# Antibody substitutions at the surface of a YokE-like PH domain

The target was a YokE-like PH domain-containing protein from an Anaerolineae bacterium.

Target sequence: MGEKLSLEKIQRELSQHLEPGETLLVCGYGAIGVKSCYIGLSDRRLLLNERTLRDESKGLEEIPLADIAEAQIKKPRLFPLDMYLAGLLMKQRRLWIRTHSGRRLEITLQKLLPVKGNETVAERIMAELQARVPGLAQSS

Starting antibody Fv, numbered sequentially along each chain: VH: EVQLVESGGGLVQPGGSLRLSCAASGFTSSSSFTHWVRQAPGKGLEWVAAINADSGSTYYADSVKGRFTISADTSKNTAYLQMNSLRAEDTAVYYCSRVDTELQQLVWGQGTLVTVSS VL: DIQMTQSPSSLSASVGDRVTITCRASQDIIFYLAWYQQKPGKAPKLLIYSAYNLLSGVPSRFSGSRSGTDFTLTISSLQPEDFATYYCQQYLSTPPTFGQGTKVEIK

Co-folded model of the target and the binder:
Amino acid sequence: MGEKLSLEKIQRELSQHLEPGETLLVCGYGAIGVKSCYIGLSDRRLLLNERTLRDESKGLEEIPLADIAEAQIKKPRLFPLDMYLAGLLMKQRRLWIRTHSGRRLEITLQKLLPVKGNETVAERIMAELQARVPGLAQSS
Amino acid sequence: EVQLVESGGGLVQPGGSLRLSCAASGFTSSSSFTHWVRQAPGKGLEWVAAINADSGSTYYADSVKGRFTISADTSKNTAYLQMNSLRAEDTAVYYCSRVDTELQQLVWGQGTLVTVSS
Amino acid sequence: DIQMTQSPSSLSASVGDRVTITCRASQDIIFYLAWYQQKPGKAPKLLIYSAYNLLSGVPSRFSGSRSGTDFTLTISSLQPEDFATYYCQQYLSTPPTFGQGTKVEIK
Repeated sequence: MGEKLSLEKIQRELSQHLEPGETLLVCGYGAIGVKSCYIGLSDRRLLLNERTLRDESKGLEEIPLADIAEAQIKKPRLFPLDMYLAGLLMKQRRLWIRTHSGRRLEITLQKLLPVKGNETVAERIMAELQARVPGLAQSS
Repeated sequence: EVQLVESGGGLVQPGGSLRLSCAASGFTSSSSFTHWVRQAPGKGLEWVAAINADSGSTYYADSVKGRFTISADTSKNTAYLQMNSLRAEDTAVYYCSRVDTELQQLVWGQGTLVTVSS
Repeated sequence: DIQMTQSPSSLSASVGDRVTITCRASQDIIFYLAWYQQKPGKAPKLLIYSAYNLLSGVPSRFSGSRSGTDFTLTISSLQPEDFATYYCQQYLSTPPTFGQGTKVEIK
């Protein structure tokens, strides 16, 4: 039996990828499209760790903070036509990011009982990006 | 009190028609979607149809496409399920459901029985 | 369509027992899974959403978990009011689909 999902597991696994002197500021569990991901923000980069069905790493992707051109938090919406609107019950947030090269990324984050505070991750990432990324395009 | 009330069920012969109503009251804030879910006697739950009252978009299970039509009258806070060409396998209790976003609850009606029999 | 397969179809248990019900999705649904309780003659009642999250007012003896496409509802200490039929439901994609149900009966 693999280790149960928890904030502590996410934090430990993402921390294994940090360089000396690098600090993990925020971490959580989200989705990019239909793929499960551990999401982290360090003082240097955004970390995206796609997970298998058995909650094992499929690899790490990073986006250095300097590459982030724009970010916003989008409100939940019924896409692709959430039939019971469980997204509203989940306190879902959609964190949208665009890089200077035009790459776009949307991370869905929501309340998940085993991941303490997951419903606050999008706002916490946004606050850190606003503090650390010069010229970040801000939107309401 | 937040409430959904279904009505319009009854006994009908195969090939017949019925119109079900789902009247909403007491919602302070809700999803634009209303859903119909049915349950045949002694059986499990089956999603039937949904309407997004804001956009007018409608959605149907394959088992009812072309025979059932969902609609809404926002002035009456009521959704409707028009059921045509009814078959014995449509026999079920029909529930409507909707999310109340302030209460953060999935609200169901009491159900209305549709019996399709010769 | 995504098929949801519950097991067991029924079980008998005593008050105080730990009860486990499983549900398997035919494809990846991430955590978009709900659990419902239904008593005879009543509409279903949502217990758990997002595989893990208890709805307000649901007793803490209920819990949900996920391992891949396998989802589990656990009742840590069965109470008299918990004898009911339980359904899982995926809501990742249209049409939302339910498992066939698990009836929990008095032993």

All structures and outcomes were computed rather than measured, with each effect inferred by comparing predicted interfaces.

## 1. VL p.Tyr52Ser

Against the starting design, VL p.Tyr52Ser was at a large disadvantage in predicted binding. Tyr52, in CDR-L2, had rested against Pro114 in a target loop. The variant could not be placed reliably on the target, so its contacts were unknown. Aromatic rings pair well with proline, and serine was probably too small to cover that surface.

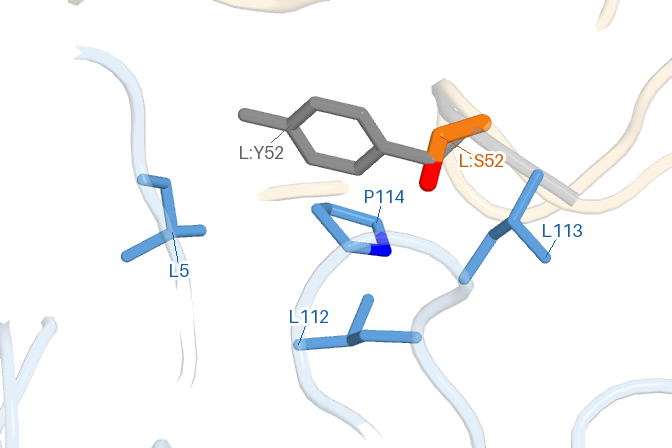
VL p.Tyr52Ser overlaid on the earlier pose, with the old side chain gray, the new one orange, and target Leu5, Leu112, Leu113 and Pro114 blue. Throughout, dashed lines are the polar contacts of just the one model drawn; the discussion ignores those that don't recur across predictions.

## 2. VH p.Ser32Trp/p.Tyr59Ile/p.Leu106Trp and VL p.Pro96His

Grafting these substitutions onto the working design greatly loosened its predicted grip. VH Tyr59 had touched target Leu81 and Met83, VH Leu106 had met Tyr84, and VL Pro96 had met Met83; VH Ser32 had no consistent partner. No dependable pose emerged. Larger rings may have crowded the target's Met83–Tyr84 segment, but no single substitution could be blamed.

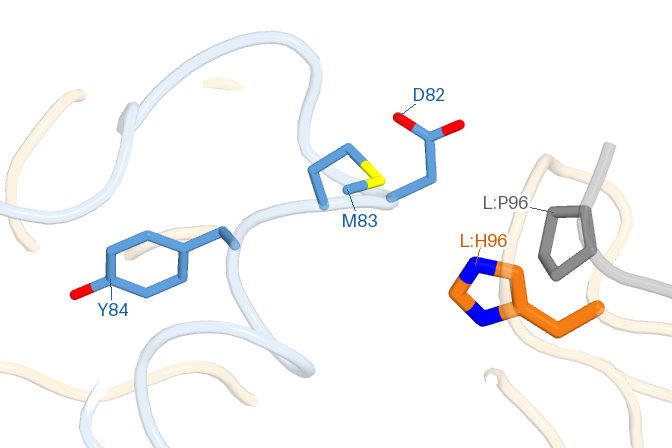
VL p.Pro96His with target Asp82, Met83 and Tyr84.

## 3. VL p.Tyr52His

The VL p.Tyr52His variant's modelled grip was far looser than the working design's. Its position on the target was uncertain, leaving no trustworthy contact to compare with tyrosine's against target Pro114. Histidine kept a ring, but a smaller, more polar one. Together with the serine result, this suggested that the site needed more of tyrosine's size and nonpolar surface.

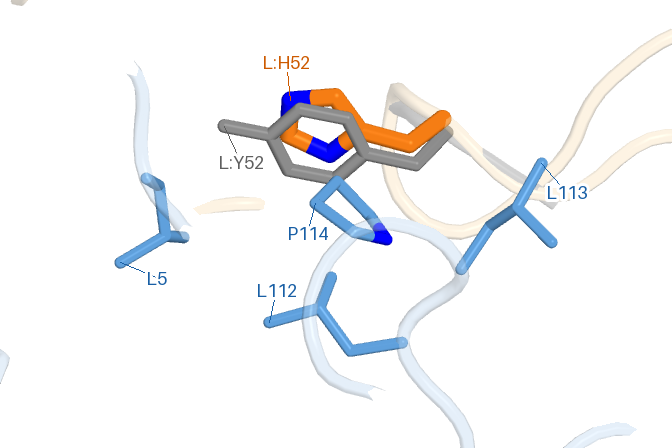
VL p.Tyr52His with target Leu5, Leu112, Leu113 and Pro114.

## 4. VH p.Val99Thr

Given VH p.Val99Thr, the model expected essentially unaltered binding. In CDR-H3, valine had only grazed target Tyr84, Leu85 and Leu89, whereas the similarly shaped threonine settled against Leu88. Elsewhere, VH Trp47 lost target Met83 and VL Tyr32 lost target Met90. The gain and losses may have cancelled, and valine was retained.

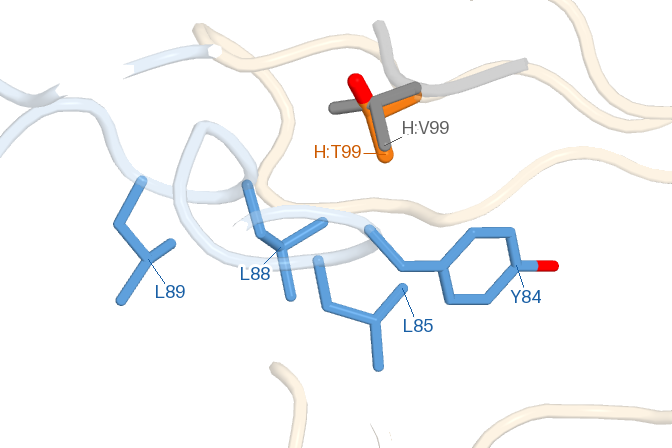
VH p.Val99Thr with target Tyr84, Leu85, Leu88 and Leu89.

## 5. VL p.Thr94Val

VL p.Thr94Val roughly tied with the working design in predicted binding. Threonine, in CDR-L3, had brushed target Leu81 and Met83. Valine, with a methyl in place of the hydroxyl, nestled against Phe79, Pro80 and Met83, while VH Phe33 gained target Asp82. The added contacts did not explain the tie, and the substitution was not kept.

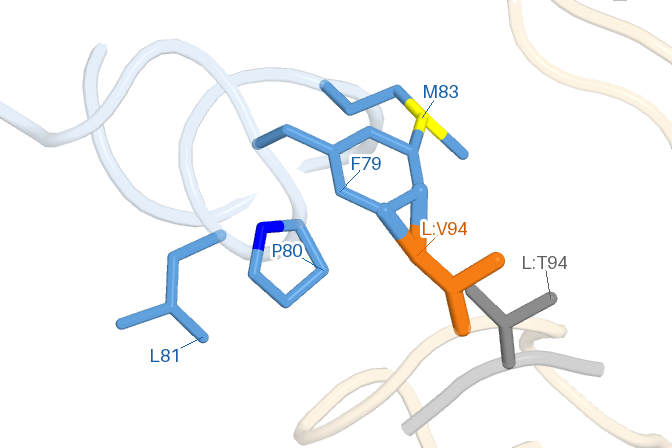
VL p.Thr94Val with target Phe79, Pro80, Leu81 and Met83.

## 6. VH p.Phe33Pro

Introducing VH p.Phe33Pro improved the predicted grip, and this variant became the working design. The CDR-H1 phenylalanine had leaned on target Leu78; proline met Met83 instead. VH Val99 gained target Leu85 and Gly87, and VH Gln104 formed a hydrogen bond to the Gly87 backbone.

Contacts were lost between VH Trp47 and target Met83, VH Thr101 and target Leu88, and VL Tyr32 and target Met90. The compact proline may have let the target's loop and adjoining helix sit better against CDR-H3.

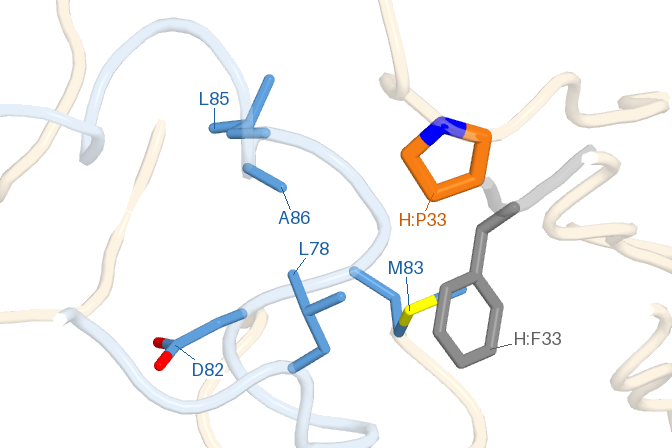
VH p.Phe33Pro with target Leu78, Asp82, Met83, Leu85 and Ala86.

## 7. VL p.Ser93Tyr

The VL p.Ser93Tyr variant's predicted grip was about as tight as before. The CDR-L3 serine had no regular partner, while tyrosine reached target Val34. However, VH Trp47 lost target Tyr84, perhaps offsetting the new nonpolar contact. The working design stayed unchanged.

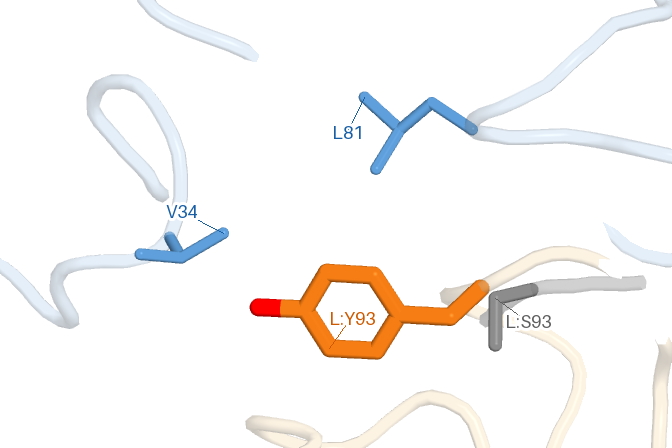
VL p.Ser93Tyr with target Val34 and Leu81.

## 8. VH p.Pro33Ala/p.Asn52Phe and VL p.Phe31Asn/p.Leu92Ile

With these substitutions, the model expected greatly diminished binding. VH Pro33 had contacted target Met83, and VL Phe31 had lain against Tyr29, Gln110 and Leu112. VH Asn52 had no stable contact, and VL Leu92 had only skimmed Leu81. The variant yielded no reliable complex. Replacing the well-engaged Phe31 ring with a small amide was a plausible cause, although its effect was not isolated.

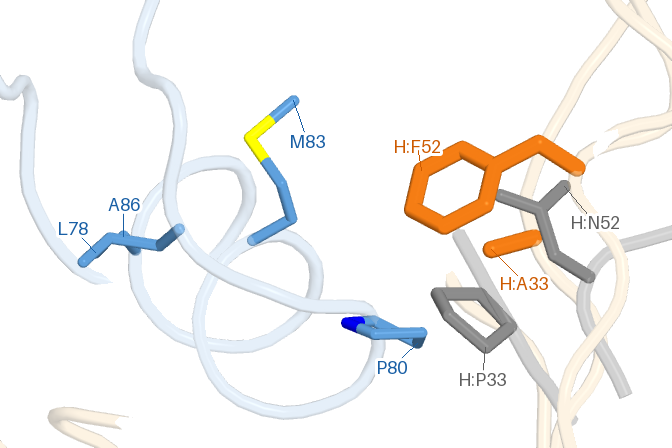
VH p.Pro33Ala/p.Asn52Phe with target Leu78, Pro80, Met83 and Ala86.

## 9. VL p.Tyr91Arg

Comparing VL p.Tyr91Arg with the working design gave the predicted binding advantage to the working design. By this stage the CDR-L3 tyrosine lay against target Leu85. Arginine kept that contact, added Tyr84 and formed a salt bridge with Asp82, but the pose shifted.

VH Pro33, Val99 and Thr101 gained target Tyr84, Leu89 and Leu88, respectively. Meanwhile, VH Tyr59 lost target Met83, and both the VH Val99 contact and the VH Gln104 hydrogen bond to target Gly87 disappeared. The salt bridge apparently did not repay the rearrangement, or the cost of placing a charge among nonpolar residues.

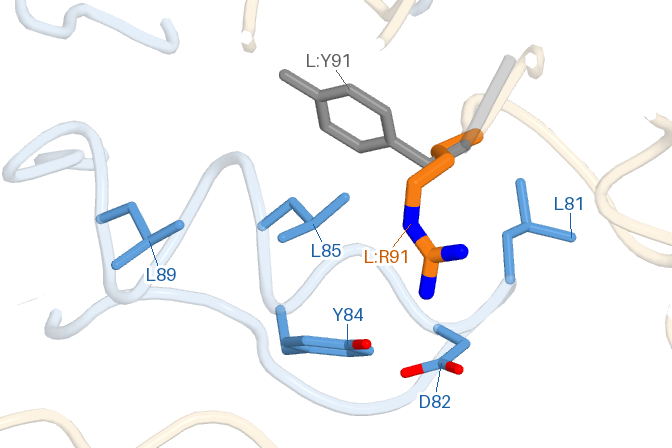
VL p.Tyr91Arg with target Leu81, Asp82, Tyr84, Leu85 and Leu89.

## 10. VL p.Phe31Trp

Grafting on VL p.Phe31Trp strengthened the modelled grip, and the substitution was carried forward. In CDR-L1, phenylalanine had covered target Tyr29, Gln110 and Leu112. Tryptophan kept Tyr29 and Leu112 and spread over Gly30, Ala31 and Ser36, although VL Arg66 lost its hydrogen bond to Tyr29. Small residues on these target strands probably left a shallow surface that the broader indole ring covered better.

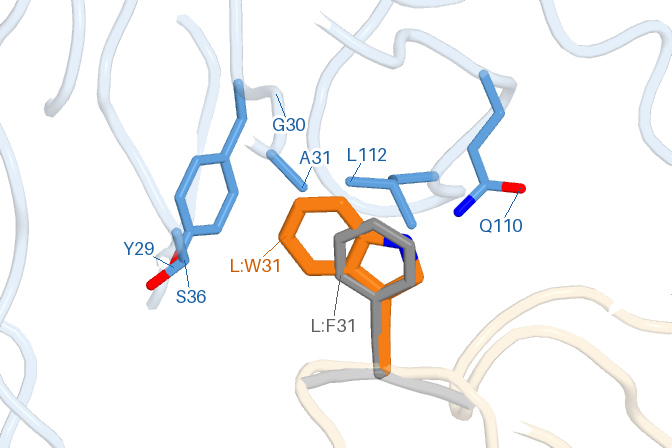
VL p.Phe31Trp with target Tyr29, Gly30, Ala31, Ser36, Gln110 and Leu112.

## 11. VH p.Gln104Glu and VL p.Asn53Asp/p.Leu92Phe/p.Thr94Leu

This variant's predicted grip was much looser than before, and no credible pose was found. VL Asn53 had hydrogen-bonded to the backbone of target Lys111 and Leu113, and VH Gln104 had touched Leu89. VL Leu92 and Thr94 had made only glancing contacts around target Leu81.

Unlike an amide, a carboxylate cannot donate a hydrogen bond, and it is costly to bury. Either new acid could therefore have hurt, as could the added bulk in CDR-L3.

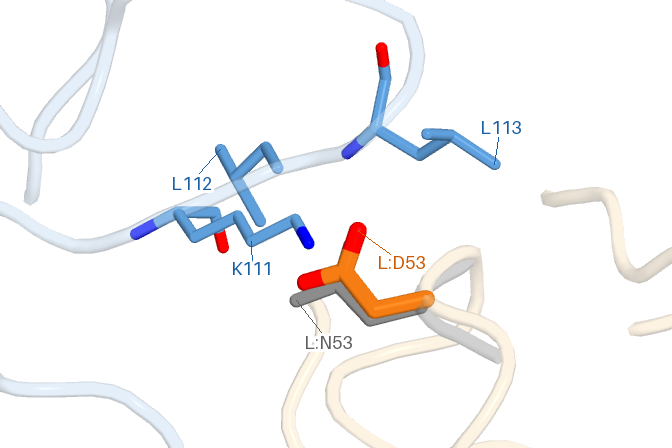
VL p.Asn53Asp overlaid on the earlier pose, with target Lys111, Leu112 and Leu113.

## 12. VH p.Asp100Glu/p.Gln104Tyr and VL p.Tyr52Asp/p.Leu55Gln

Given this combination, expected binding was sharply diminished. VL Tyr52 had by now been lying against target Leu5, Leu112 and Pro114, and VH Gln104 against Leu89. Neither VH Asp100 nor VL Leu55 had a lasting partner. The variant's placement was unresolved. A short acid facing that nonpolar patch at VL 52 was a likely liability, consistent with the serine and histidine results, though the other substitutions may have contributed.

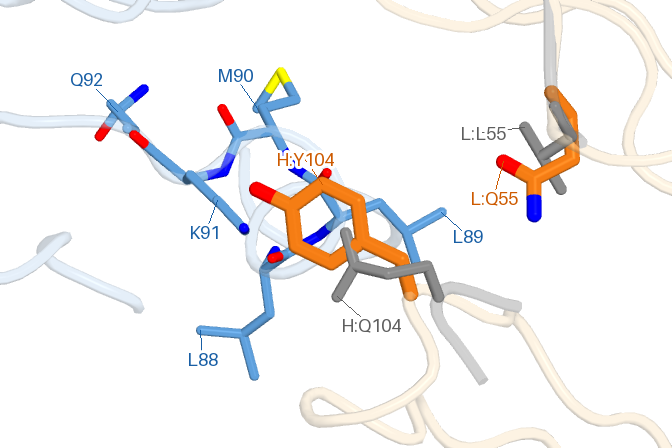
VH p.Gln104Tyr and VL p.Leu55Gln overlaid on the earlier pose, with target Leu88, Leu89, Met90, Lys91 and Gln92.

## 13. VH p.Ser32Asn and VL p.Asp28Asn/p.Leu55Met/p.Ser93Tyr

Against the working design, this variant had the advantage in predicted binding, and all its substitutions were kept. VL Asn28 preserved aspartate's contact with target Leu53 and added a hydrogen bond to the Val34 backbone, perhaps through its amide donor. The flexible VL Met55 reached target Leu88, where leucine had found no consistent partner.

VH Asn32 grazed target Gly87, which serine had not steadily engaged, and VL Tyr93 brushed Val34 where serine had brushed Leu81. Asn28 and Met55 offered the clearest explanations, particularly since Tyr93 alone had been neutral in an earlier background, but neither was tested separately.

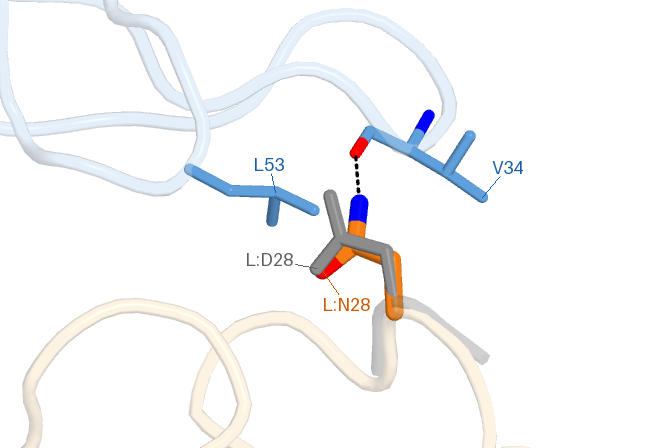
VL p.Asp28Asn with target Val34 and Leu53.

## 14. VH p.Ser97Tyr/p.Leu106Asn and VL p.Ser50Asn/p.Tyr52Met

Adding these substitutions severely loosened the predicted grip. VH Tyr97 lost serine's hydrogen bond to target Tyr84, and VH Asn106 lost leucine's contact with Leu85. VL Asn50 exchanged a hydrogen bond to target Gln110 for contact with Met90, while VL Met52 kept Pro114 but released Leu5 and Leu112.

VL Asn53 gained target Leu113, but VL Tyr91 and Pro96 lost Leu85 and Tyr84, respectively. The damage seemed to be spread across both chains and could not be assigned to one substitution.

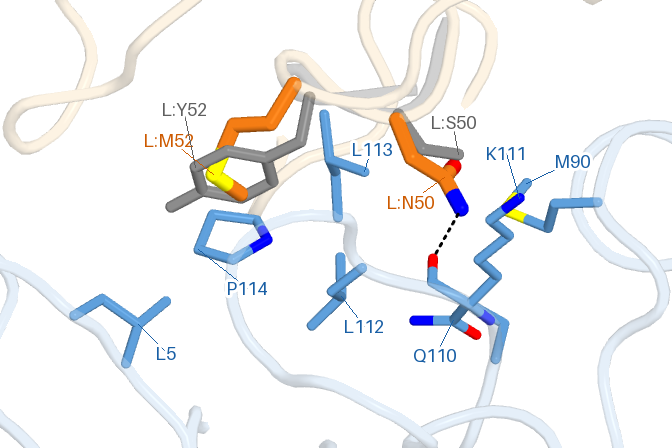
VL p.Ser50Asn/p.Tyr52Met with target Leu5, Met90, Gln110, Lys111, Leu112, Leu113 and Pro114.

## 15. VH p.Val99Phe

The VH p.Val99Phe variant's modelled grip was neither appreciably tighter nor looser. Valine had contacted target Leu85, Gly87 and Leu88; phenylalanine kept Gly87 and Leu88 but not Leu85, and VL Pro96 lost target Tyr84. Taken with the threonine result, this suggested a position tolerant of both size and mild polarity. Valine stayed.

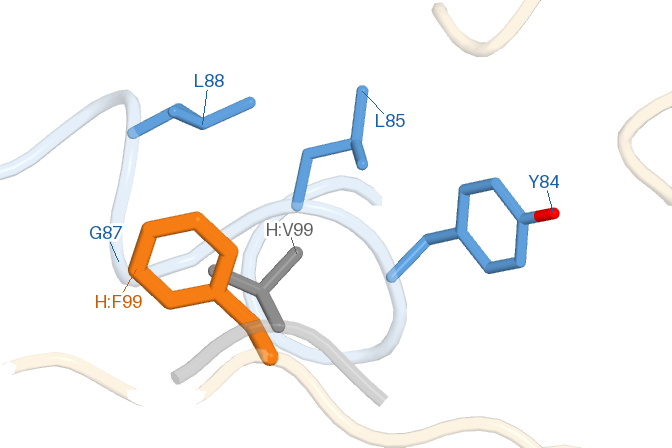
VH p.Val99Phe with target Tyr84, Leu85, Gly87 and Leu88.

## 16. VH p.Tyr59Phe/p.Leu106Arg and VL p.Tyr32Leu/p.Tyr52Phe

For this set, the model expected diminished binding. VH Phe59 moved from tyrosine's partner, target Leu81, to Phe79 and Pro80, and VH Arg106 only skimmed Leu85, which leucine had pressed against. VL Tyr32 had contacted target Met83 and Leu89 and hydrogen-bonded to Gln92; leucine merely brushed Gln110.

VL Phe52 retained target Pro114 without Leu5 or Leu112, and VL Pro96 lost Tyr84. Reduced nonpolar contact and the missing hydrogen bond plausibly explained the decline, though their shares were unknown.

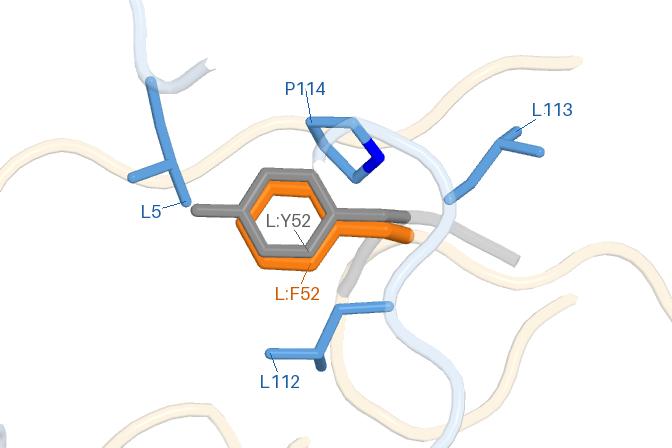
VL p.Tyr52Phe with target Leu5, Leu112, Leu113 and Pro114.

## 17. VH p.Tyr59His

VH p.Tyr59His and the working design were about level in predicted binding. The CDR-H2 tyrosine had rested on target Leu81, whereas histidine rested on Phe79. This loop apparently offered alternative nonpolar partners for a ring, so the exchange changed little. Tyrosine was retained.

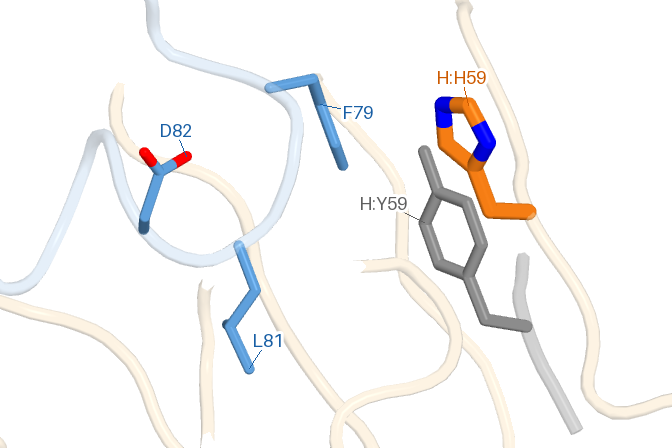
VH p.Tyr59His with target Phe79, Leu81 and Asp82.

## What the predictions favored

The best design was variant 13, carrying VH p.Ser32Asn/p.Phe33Pro and VL p.Asp28Asn/p.Phe31Trp/p.Leu55Met/p.Ser93Tyr. Its predicted binding was far better than the starting design's, and its interface was modelled with confidence.

Final sequence: VH: EVQLVESGGGLVQPGGSLRLSCAASGFTSSSNPTHWVRQAPGKGLEWVAAINADSGSTYYADSVKGRFTISADTSKNTAYLQMNSLRAEDTAVYYCSRVDTELQQLVWGQGTLVTVSS VL: DIQMTQSPSSLSASVGDRVTITCRASQNIIWYLAWYQQKPGKAPKLLIYSAYNLMSGVPSRFSGSRSGTDFTLTISSLQPEDFATYYCQQYLYTPPTFGQGTKVEIK

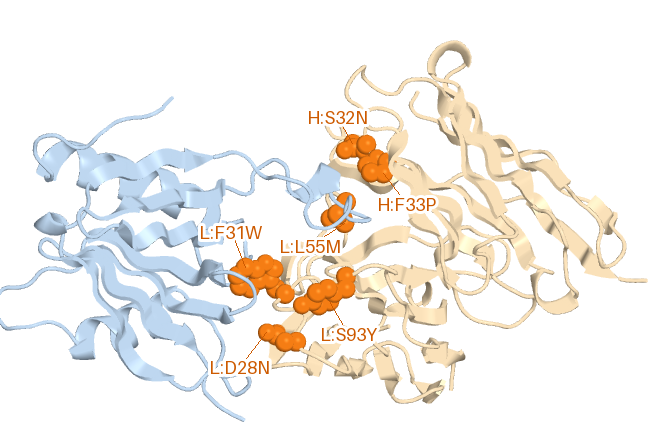
The whole final complex, with the target pale blue, the antibody pale orange and the side chains that differ from the start as orange spheres.

The predictions favored broad aromatic side chains in CDR-L1 and CDR-L2: tryptophan at VL 31 over target Tyr29–Ala31, and tyrosine at VL 52 against target Leu5, Leu112 and Pro114. These were the positions with the clearest single-substitution evidence, along with VH 33, where compact proline was preferred to phenylalanine and finally lay against target Asp82.

Around target Tyr84–Leu89, the favored design used largely nonpolar contacts from VH Val99 and Leu106 and VL Tyr32, Met55, Tyr91 and Pro96. Neutral polar groups supplied hydrogen bonds: VL Asn28, VL Asn53 and VH Gln104 to the target backbone, and VH Ser97 and VL Ser50 to target Tyr84 and Gln110. Support for most of these came from the modelled contacts and combined variants, and so was less direct. VH 59 and 99 and VL 93 and 94 tolerated the single substitutions tried.

The predictions argued against smaller, more polar residues at VL 52 and against arginine at VL 91, despite its salt bridge. More tentatively, they disfavored turning interface amides into acids, shrinking the rings at VL 31 and 32, or putting bulky or polar residues at VH 106.